The surface this binder covers on its target, a BrnT family toxin from Chloroflexota, is a patchwork of helix, strand and loop, with aromatic and aliphatic side chains lying among charged ones.

The target: MEYKIINHCRCGQVNVYRFWWDEQNIEHIANHGVEPYEAELVIAHARLIRKAGRGKYVAYGQTDSGRYLMVVYAPKDRSRLRVVTARDMTLNEKRQFRN

The starting design, an 89-residue minibinder: MSEEEYKKMKAYLLDKEKPSPLIIIKWFAKKMAGSKDEVGEQARIIVKLIKEGKSDEEIAEEIIKLFEIISKNPEKYKEEAKKLFYSYL

Structure prediction before any mutation:
């Protein structure tokens, strides 16, 4: 079964990424009430991605139910991304995202 | 499902270089085990095997049955299918 989620590169090449999930990152985002698929959807469809330093990125977007999330992720390797954290956007983040 | 599809799915779930699908679907089975439908019944079987320390192969075989239940009635299980097939398959 092939797993195609994200075109992260904007240089005209399509990159196929899989997510790296382990018990630690699943439970970490569960503490913010975020399920793995929600974080994946935000990263896959993010309209705003910012560099967060130390090889990390922040994706801002909405889930399929309209929930506003920020998702921090890092490349695990050439083909995988590891979600570091995910949470609801703050009010300030929502205002900036909507504008 | 065909024999070829079954073999591919089992190999995918048991890939030691890419352990995420099995880990996350075990977690999902624990979340679904409270449901009173066929998905809940199958999820409880999976959870029991996990608690008994059964092999990953035995657990994967029961996970494939869970996928078949969801796939047979996609309108009833559309939220489960979305979560499982987007993220794990």
């Amino acid at each position: 079964m092939e797993y195609k989620i994200i075109n992260h590169c904007r240089c005209g090449q399509v990159n196929v990424y899989r997510f790296w999930w382990d018990e630690q990152n699943i439970e970490h985002i569960a503490n913010h009430g975020v399920e793995p698929y929600e974080a994946e959807l935000v990263i896959a469809h993010a309209r705003l991605i910012r560099k967060a330093g130390r090889g990390k990125y922040v994706a801002y977007g909405q889930t399929d139910s309209g929930r506003y999330l920020m998702v921090v992720y890092a490349p695990k390797d050439r083909s995988r991304l590891r979600v570091v954290t995910a949470r609801d956007m703050t009010l300030n983040e929502k205002r900036q995202f909507r504008n | 499902m065909s024999e070829e599809e079954y073999k591919k799915m089992k190999a995918y779930l048991l890939d030691k270089e890419k352990p995420s699908p099995l880990i996350i679907i075990k977690w999902f089975a624990k979340k679904m085990a409270g449901s009173k439908d066929e998905v809940g019944e199958q999820a409880r079987i999976i959870v029991k095997l996990i608690k008994e320390g059964k092999s990953d192969e035995e657990i994967a075989e029961e996970i494939i049955k869970l996928f078949e239940i969801i796939s047979k009635n996609p309108e009833k299980y559309k939220e489960e299918a979305k979560k499982l097939f987007y993220s794990y398959l």

Every structure and shift in binding here is a computational prediction, not an observation. Each step changes the baseline, meaning the best design so far, and is judged against it. Residues belong to the binder unless marked as the target's.

Q: Trp27 sits in helix 2, its contacts unknown because the starting design cannot be placed reliably on the target. Does Trp27Asn make this a weaker binder?

A: Yes, weaker in the prediction. The variant cannot be placed either, so no contact explains the drop.

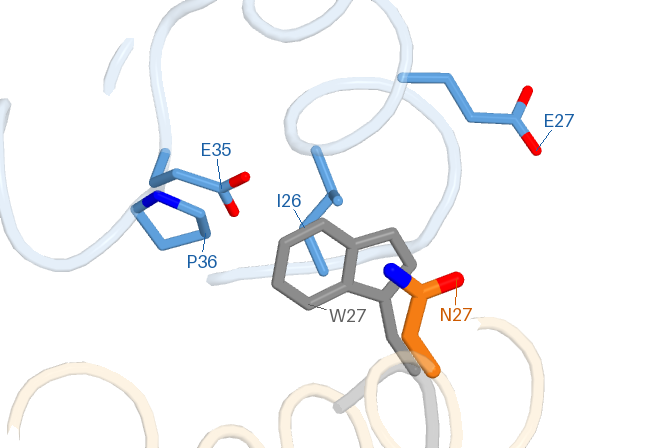
Trp27Asn, with the old side chain in gray, the new one in orange, and target Ile26, Glu27, Glu35 and Pro36 in blue. Only one of the repeated predictions is pictured each time, with dashes for its possible hydrogen bonds; the text follows the consensus of the predictions, so the two can differ.

Q: Leu89 ends the chain, also without known partners. Is there any binding benefit from Leu89Gln?

A: No predicted benefit, and no real harm. The glutamine finds no lasting contact with the target, and Leu89 stays.

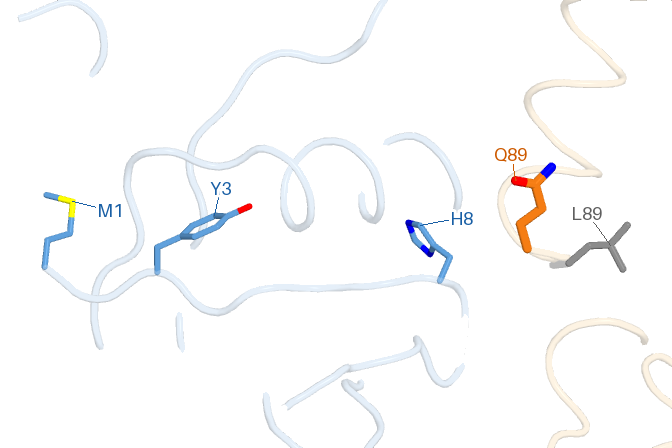
Leu89Gln with target Met1, Tyr3 and His8.

Q: Lys18 lies in the loop before helix 2, its contacts likewise uncertain. Will Lys18Asn let the binder engage the target more strongly?

A: Yes, more strongly as modelled, and this becomes the baseline. Asn18 only grazes target Arg18, so the gain may come from removing a positive charge near that arginine.

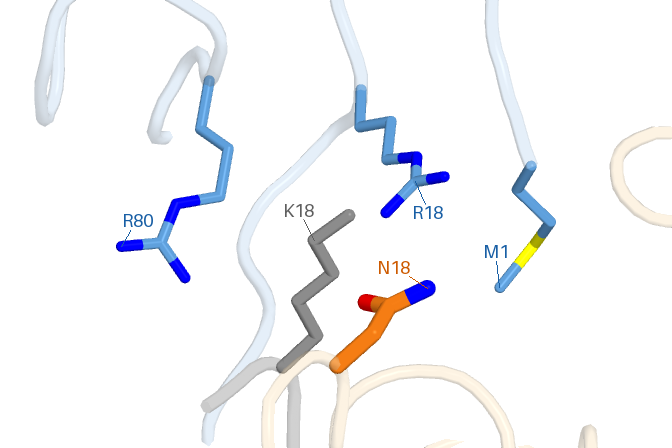
Lys18Asn with target Met1, Arg18 and Arg80.

Q: In this baseline, Trp27 rests against target Ile26, Glu35 and Pro36. Does Trp27Tyr weaken binding?

A: No, predicted binding is far stronger, and the change is kept. Tyr27 stays against target Ile26 and hydrogen-bonds to target Glu27, while Asn18 settles onto target Arg18. Although Lys82 and Lys83 lose some packing, a ring tipped with a hydroxyl seems to suit this partly greasy, partly acidic spot.

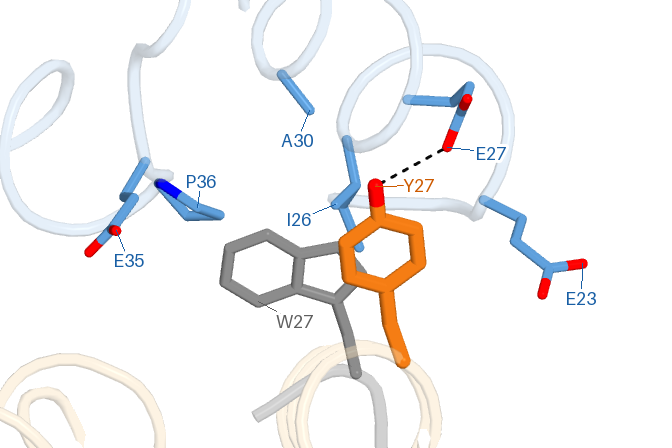
Trp27Tyr with target Ile26, Glu27, Glu35 and Pro36.

Q: Ile23 in helix 2 touches target Asp22, and Tyr86 in helix 5 meets target Tyr37 and Leu41. Any benefit from Ile23Ala+Tyr86Phe?

A: None. The pair is a large predicted liability. Ala23 still touches target Asp22, but the binder shifts, putting Phe86 against target Tyr3 and Leu41 and breaking Tyr27's hydrogen bond. Either change could be responsible.

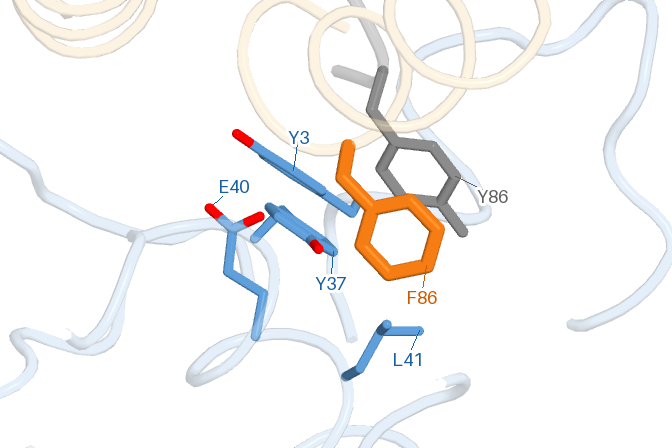
Tyr86Phe, with the old binder laid onto the new pose, beside target Tyr3, Tyr37, Glu40 and Leu41.

Q: Asn18 leans on target Arg18, and Tyr27 on target Ile26 and Glu27. Will Asn18Tyr+Tyr27Ile strengthen the interaction?

A: No, it is computed to be far weaker, with no dependable placement. Losing Tyr27's ring and hydroxyl is a plausible cause, though Tyr18 may contribute.

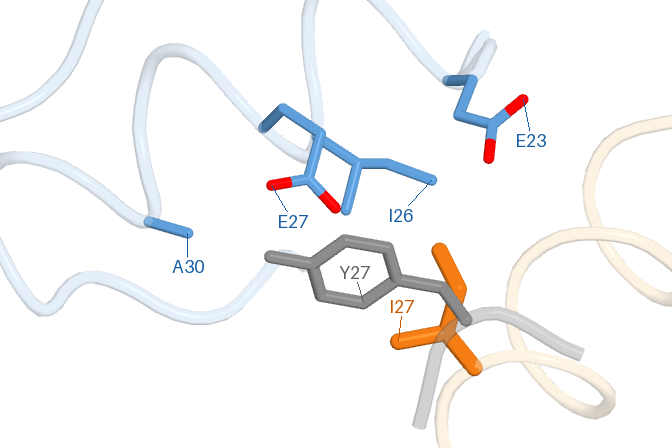
Tyr27Ile with target Glu23, Ile26, Glu27 and Ala30.

Q: Lys82 in helix 5 lies against target Tyr37 and forms a salt bridge with target Asp64. Does Lys82Leu make a weaker binder?

A: Yes, predicted binding falls. Leucine still reaches the tyrosine but cannot pair with the aspartate, and its branched shape may fit less well.

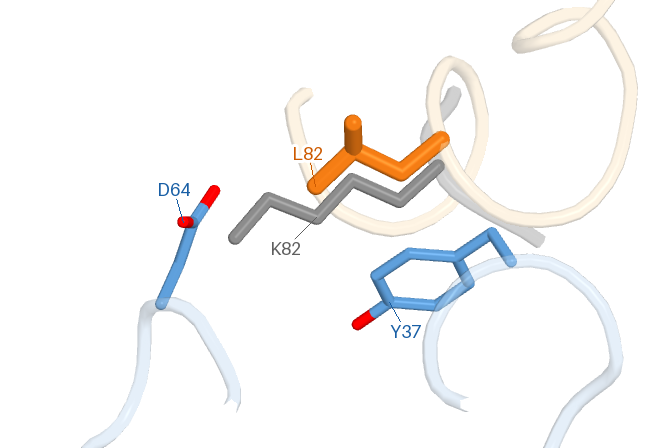
Lys82Leu with target Tyr37 and Asp64.

Q: Ser87, late in helix 5, touches target Met1. Is anything gained from Ser87Ile?

A: Nothing, and the predicted cost is large. Residue 87 makes a backbone-to-backbone hydrogen bond with target Met1, and Tyr86 gains contact with target Glu40. These contacts don't explain the loss.

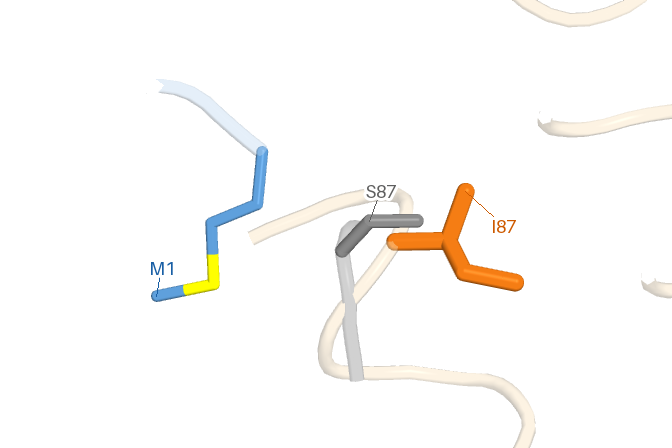
Ser87Ile with target Met1.

Q: With Tyr27 on target Ile26 and Glu27, and Ser87 on target Met1, will Tyr27His+Ser87Tyr give a firmer hold?

A: No, a much looser one is predicted. His27 keeps target Ile26 but hydrogen-bonds to target Glu35 instead. Tyr87 spreads over target Pro36, Tyr37 and Glu40, while Phe28 leaves that proline. The new contacts may displace better ones, but the blame cannot be divided.

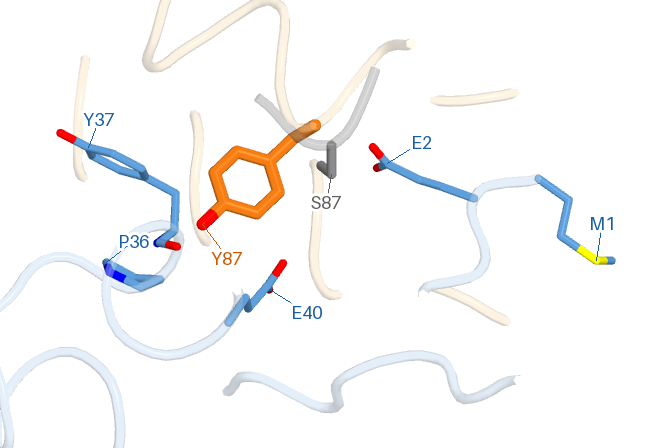
Ser87Tyr with target Met1, Pro36, Tyr37 and Glu40.

Q: Lys82 contacts target Tyr37 and Asp64, while Ser87 meets target Met1. Does Lys82Leu+Ser87Tyr weaken the binder?

A: Yes, greatly, by the prediction. Tyr87 hydrogen-bonds to the backbone of target Tyr37, a residue Leu82 now hardly reaches. Ile24, Tyr27 and Phe28 all lose contacts, suggesting that bulk at position 87 unsettles helix 2.

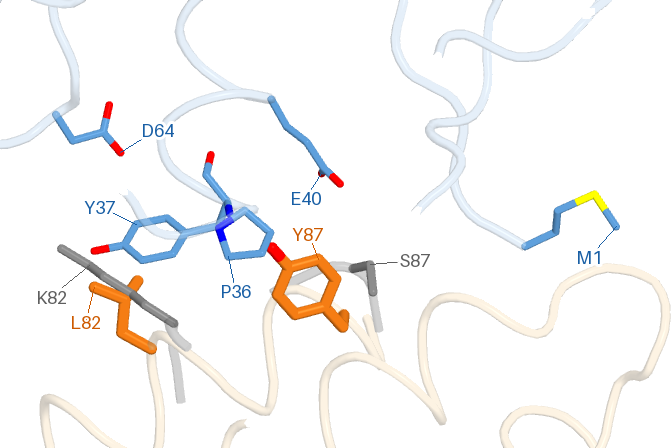
Lys82Leu+Ser87Tyr with target Met1, Pro36, Tyr37, Glu40 and Asp64.

Q: Phe28 in helix 2 sits against target Pro36. Any binding benefit from Phe28His?

A: Neither benefit nor harm is expected, so Phe28 stays. His28 hydrogen-bonds to target Glu35, but Lys83 loses its salt bridge to that glutamate and Asn18 slips off target Arg18. The effects may cancel.

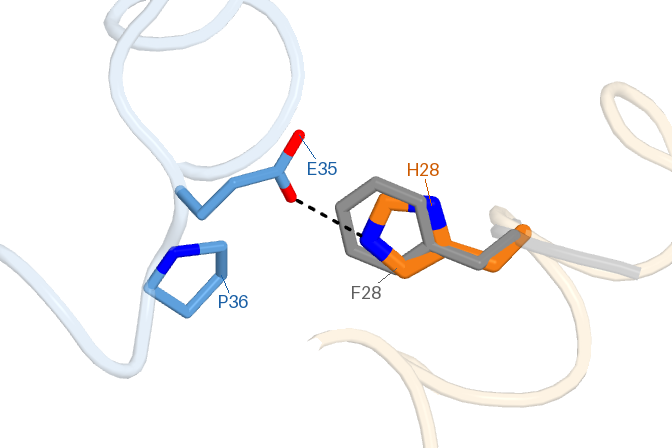
Phe28His with target Glu35 and Pro36.

Q: Lys82 offers its chain to target Tyr37 and its charge to target Asp64. Will Lys82Arg engage the target more strongly?

A: No, far less strongly as computed. Arginine preserves both interactions, yet Ile24 loses touch with target Ile26. Its broader tip may nudge the binder, though the local contacts leave so large a drop unexplained.

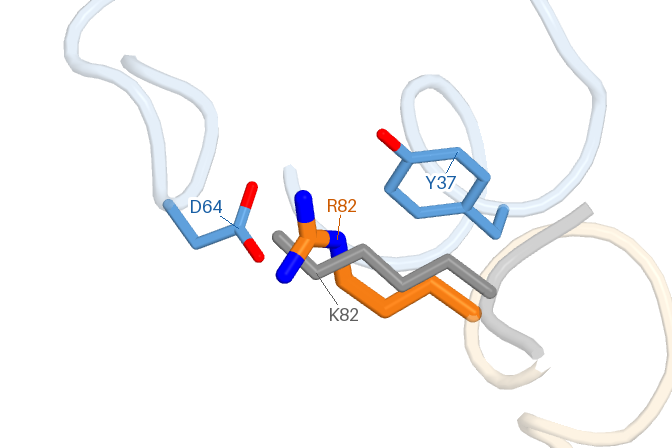
Lys82Arg with target Tyr37 and Asp64.

Q: Ile24 in helix 2 nestles among target Trp21, Ile26 and Pro36. Does Ile24Ala make binding weaker?

A: Yes, the modelled binding is far weaker, and the binder's position becomes uncertain. Alanine is probably too short to fill this hydrophobic patch.

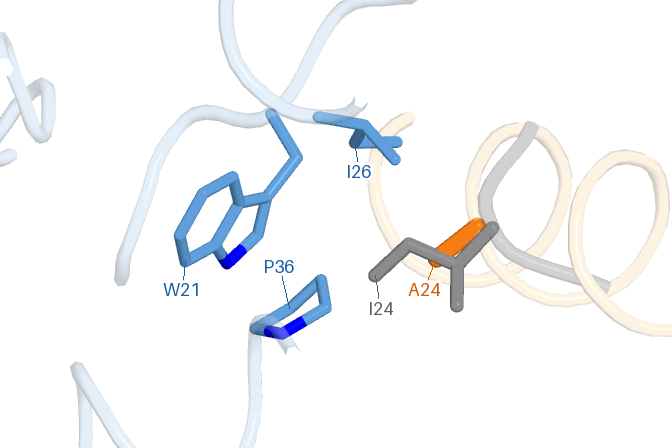
Ile24Ala with target Trp21, Ile26 and Pro36.

Q: Ser20, early in helix 2, touches target Trp21 and hydrogen-bonds to its backbone. Does Ser20Leu bring any benefit?

A: None. It is a severe predicted liability, leaving no reliable pose. Leucine's side chain cannot make that bond and probably crowds the target's backbone.

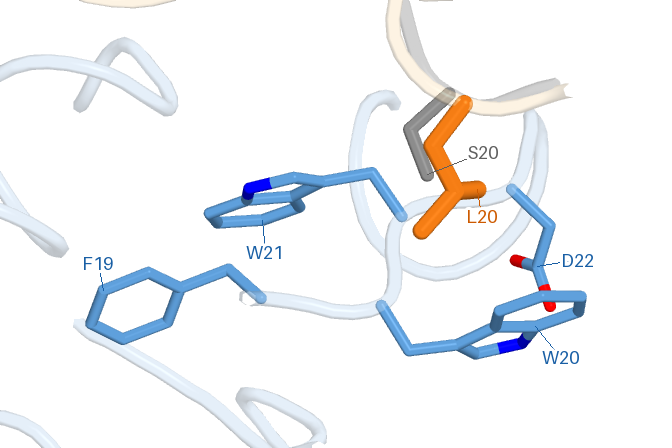
Ser20Leu with target Phe19, Trp20, Trp21 and Asp22.

Q: Phe28 rests on target Pro36, and Lys82 spans target Tyr37 and Asp64. Will Phe28Arg+Lys82Met tighten binding?

A: Yes, tighter binding is predicted, and both changes enter the baseline. Arg28 takes over from Lys83 in a salt bridge with target Glu35. Met82 keeps target Tyr37 without the bridge to target Asp64, and Tyr27 gains target Ala30. The new charge pair may seat helix 2 better, but neither change is tested alone.

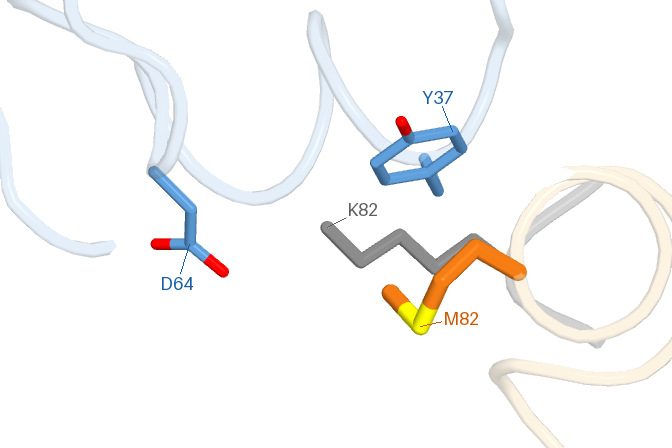
Lys82Met with target Tyr37 and Asp64.

Q: Asn18 touches target Arg18, and Ser20 bonds to target Trp21. Does Asn18Asp+Ser20Ile give a weaker binder?

A: Yes, far weaker in the prediction, with no trustworthy placement. The earlier leucine result points to the loss of Ser20, although Asp18 cannot be cleared.

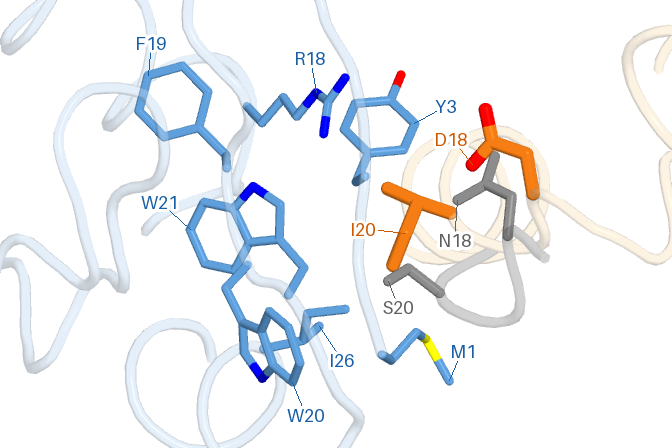
Asn18Asp+Ser20Ile with target Arg18, Phe19, Trp20 and Trp21.

Q: Met82 now lies against target Tyr37. Any advantage in Met82Phe?

A: None, and the computed penalty is large. Phe82 only brushes the tyrosine, perhaps because a rigid ring cannot follow the path of a flexible chain.

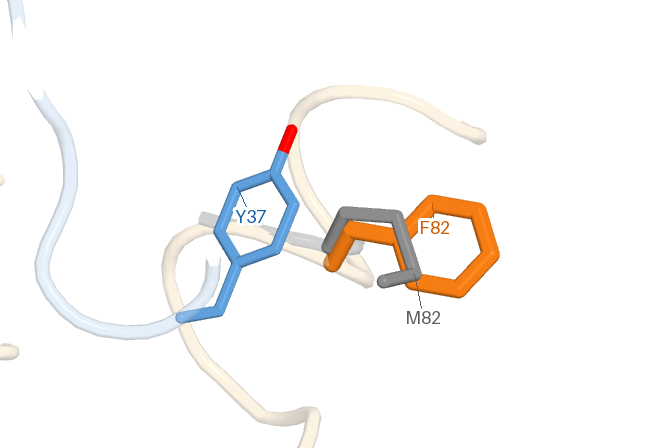
Met82Phe with target Tyr37.

Q: Tyr86 presses against target Tyr37 and Glu40, hydrogen-bonding to the latter. Will Tyr86Pro let the binder hold on more strongly?

A: No, much less strongly as modelled. Pro86 retains only target Tyr37, and Ile24 and Tyr27 lose packing. Proline lacks the hydroxyl and probably distorts helix 5 too.

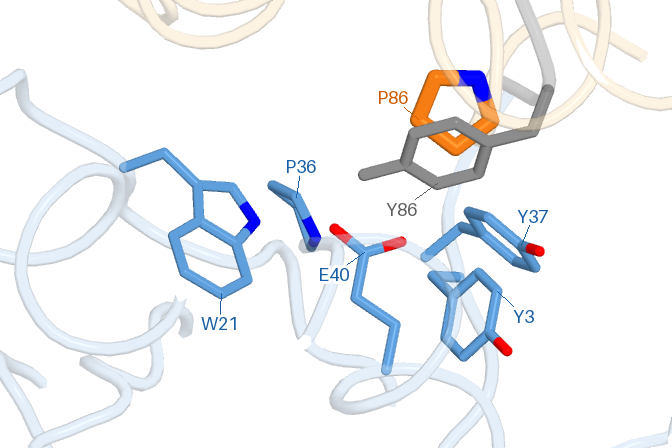
Tyr86Pro with target Pro36, Tyr37 and Glu40.

Q: Ser20 remains tucked against target Trp21, bonded to its backbone. Does Ser20Tyr weaken binding?

A: Yes, predicted binding falls sharply, and no clear pose remains. Tyrosine has a hydroxyl too, but presumably carries it too far out, on a ring too large for the space.

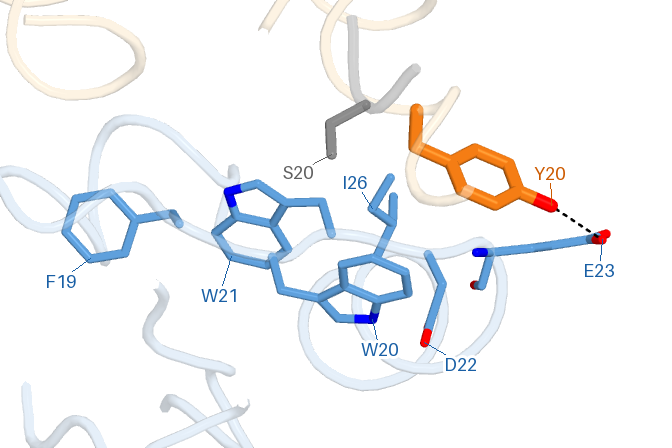
Ser20Tyr with target Phe19, Trp20, Trp21 and Asp22.

The best design of the series carries Lys18Asn+Trp27Tyr+Phe28Arg+Lys82Met. It is predicted to bind far better than the start, with a confidently modelled interface.

Its sequence: MSEEEYKKMKAYLLDKENPSPLIIIKYRAKKMAGSKDEVGEQARIIVKLIKEGKSDEEIAEEIIKLFEIISKNPEKYKEEAMKLFYSYL

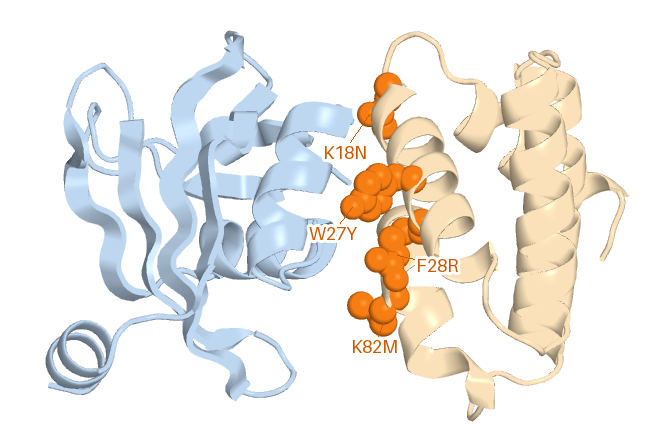
The whole final complex, with the target in pale blue, the binder in pale orange and the side chains that differ from the start as orange spheres.

The predictions favor an interface carried by helices 2 and 5. In helix 2, they call for a small hydrogen-bonding serine at position 20 against target Trp21, a substantial hydrophobic side chain at 24, and tyrosine at 27 across target Ile26, Glu27 and Ala30. Pro19, Ile23 and Lys30 add contacts with target Trp20, Asp22 and Glu23, respectively. Nearby, they prefer neutral asparagine to lysine at 18, beside target Arg18. Arginine at 28, facing target Glu35, does well, at least alongside Met82.

In helix 5, they favor a slender, flexible chain at 82 against target Tyr37, tyrosine at 86 reaching target Glu40, and a small residue at 87. They argue against bulk at 20 or 87, trimming Ile24, proline at 86, and branched or broad side chains at 82, even when the replacement keeps the old charge or adds contacts of its own.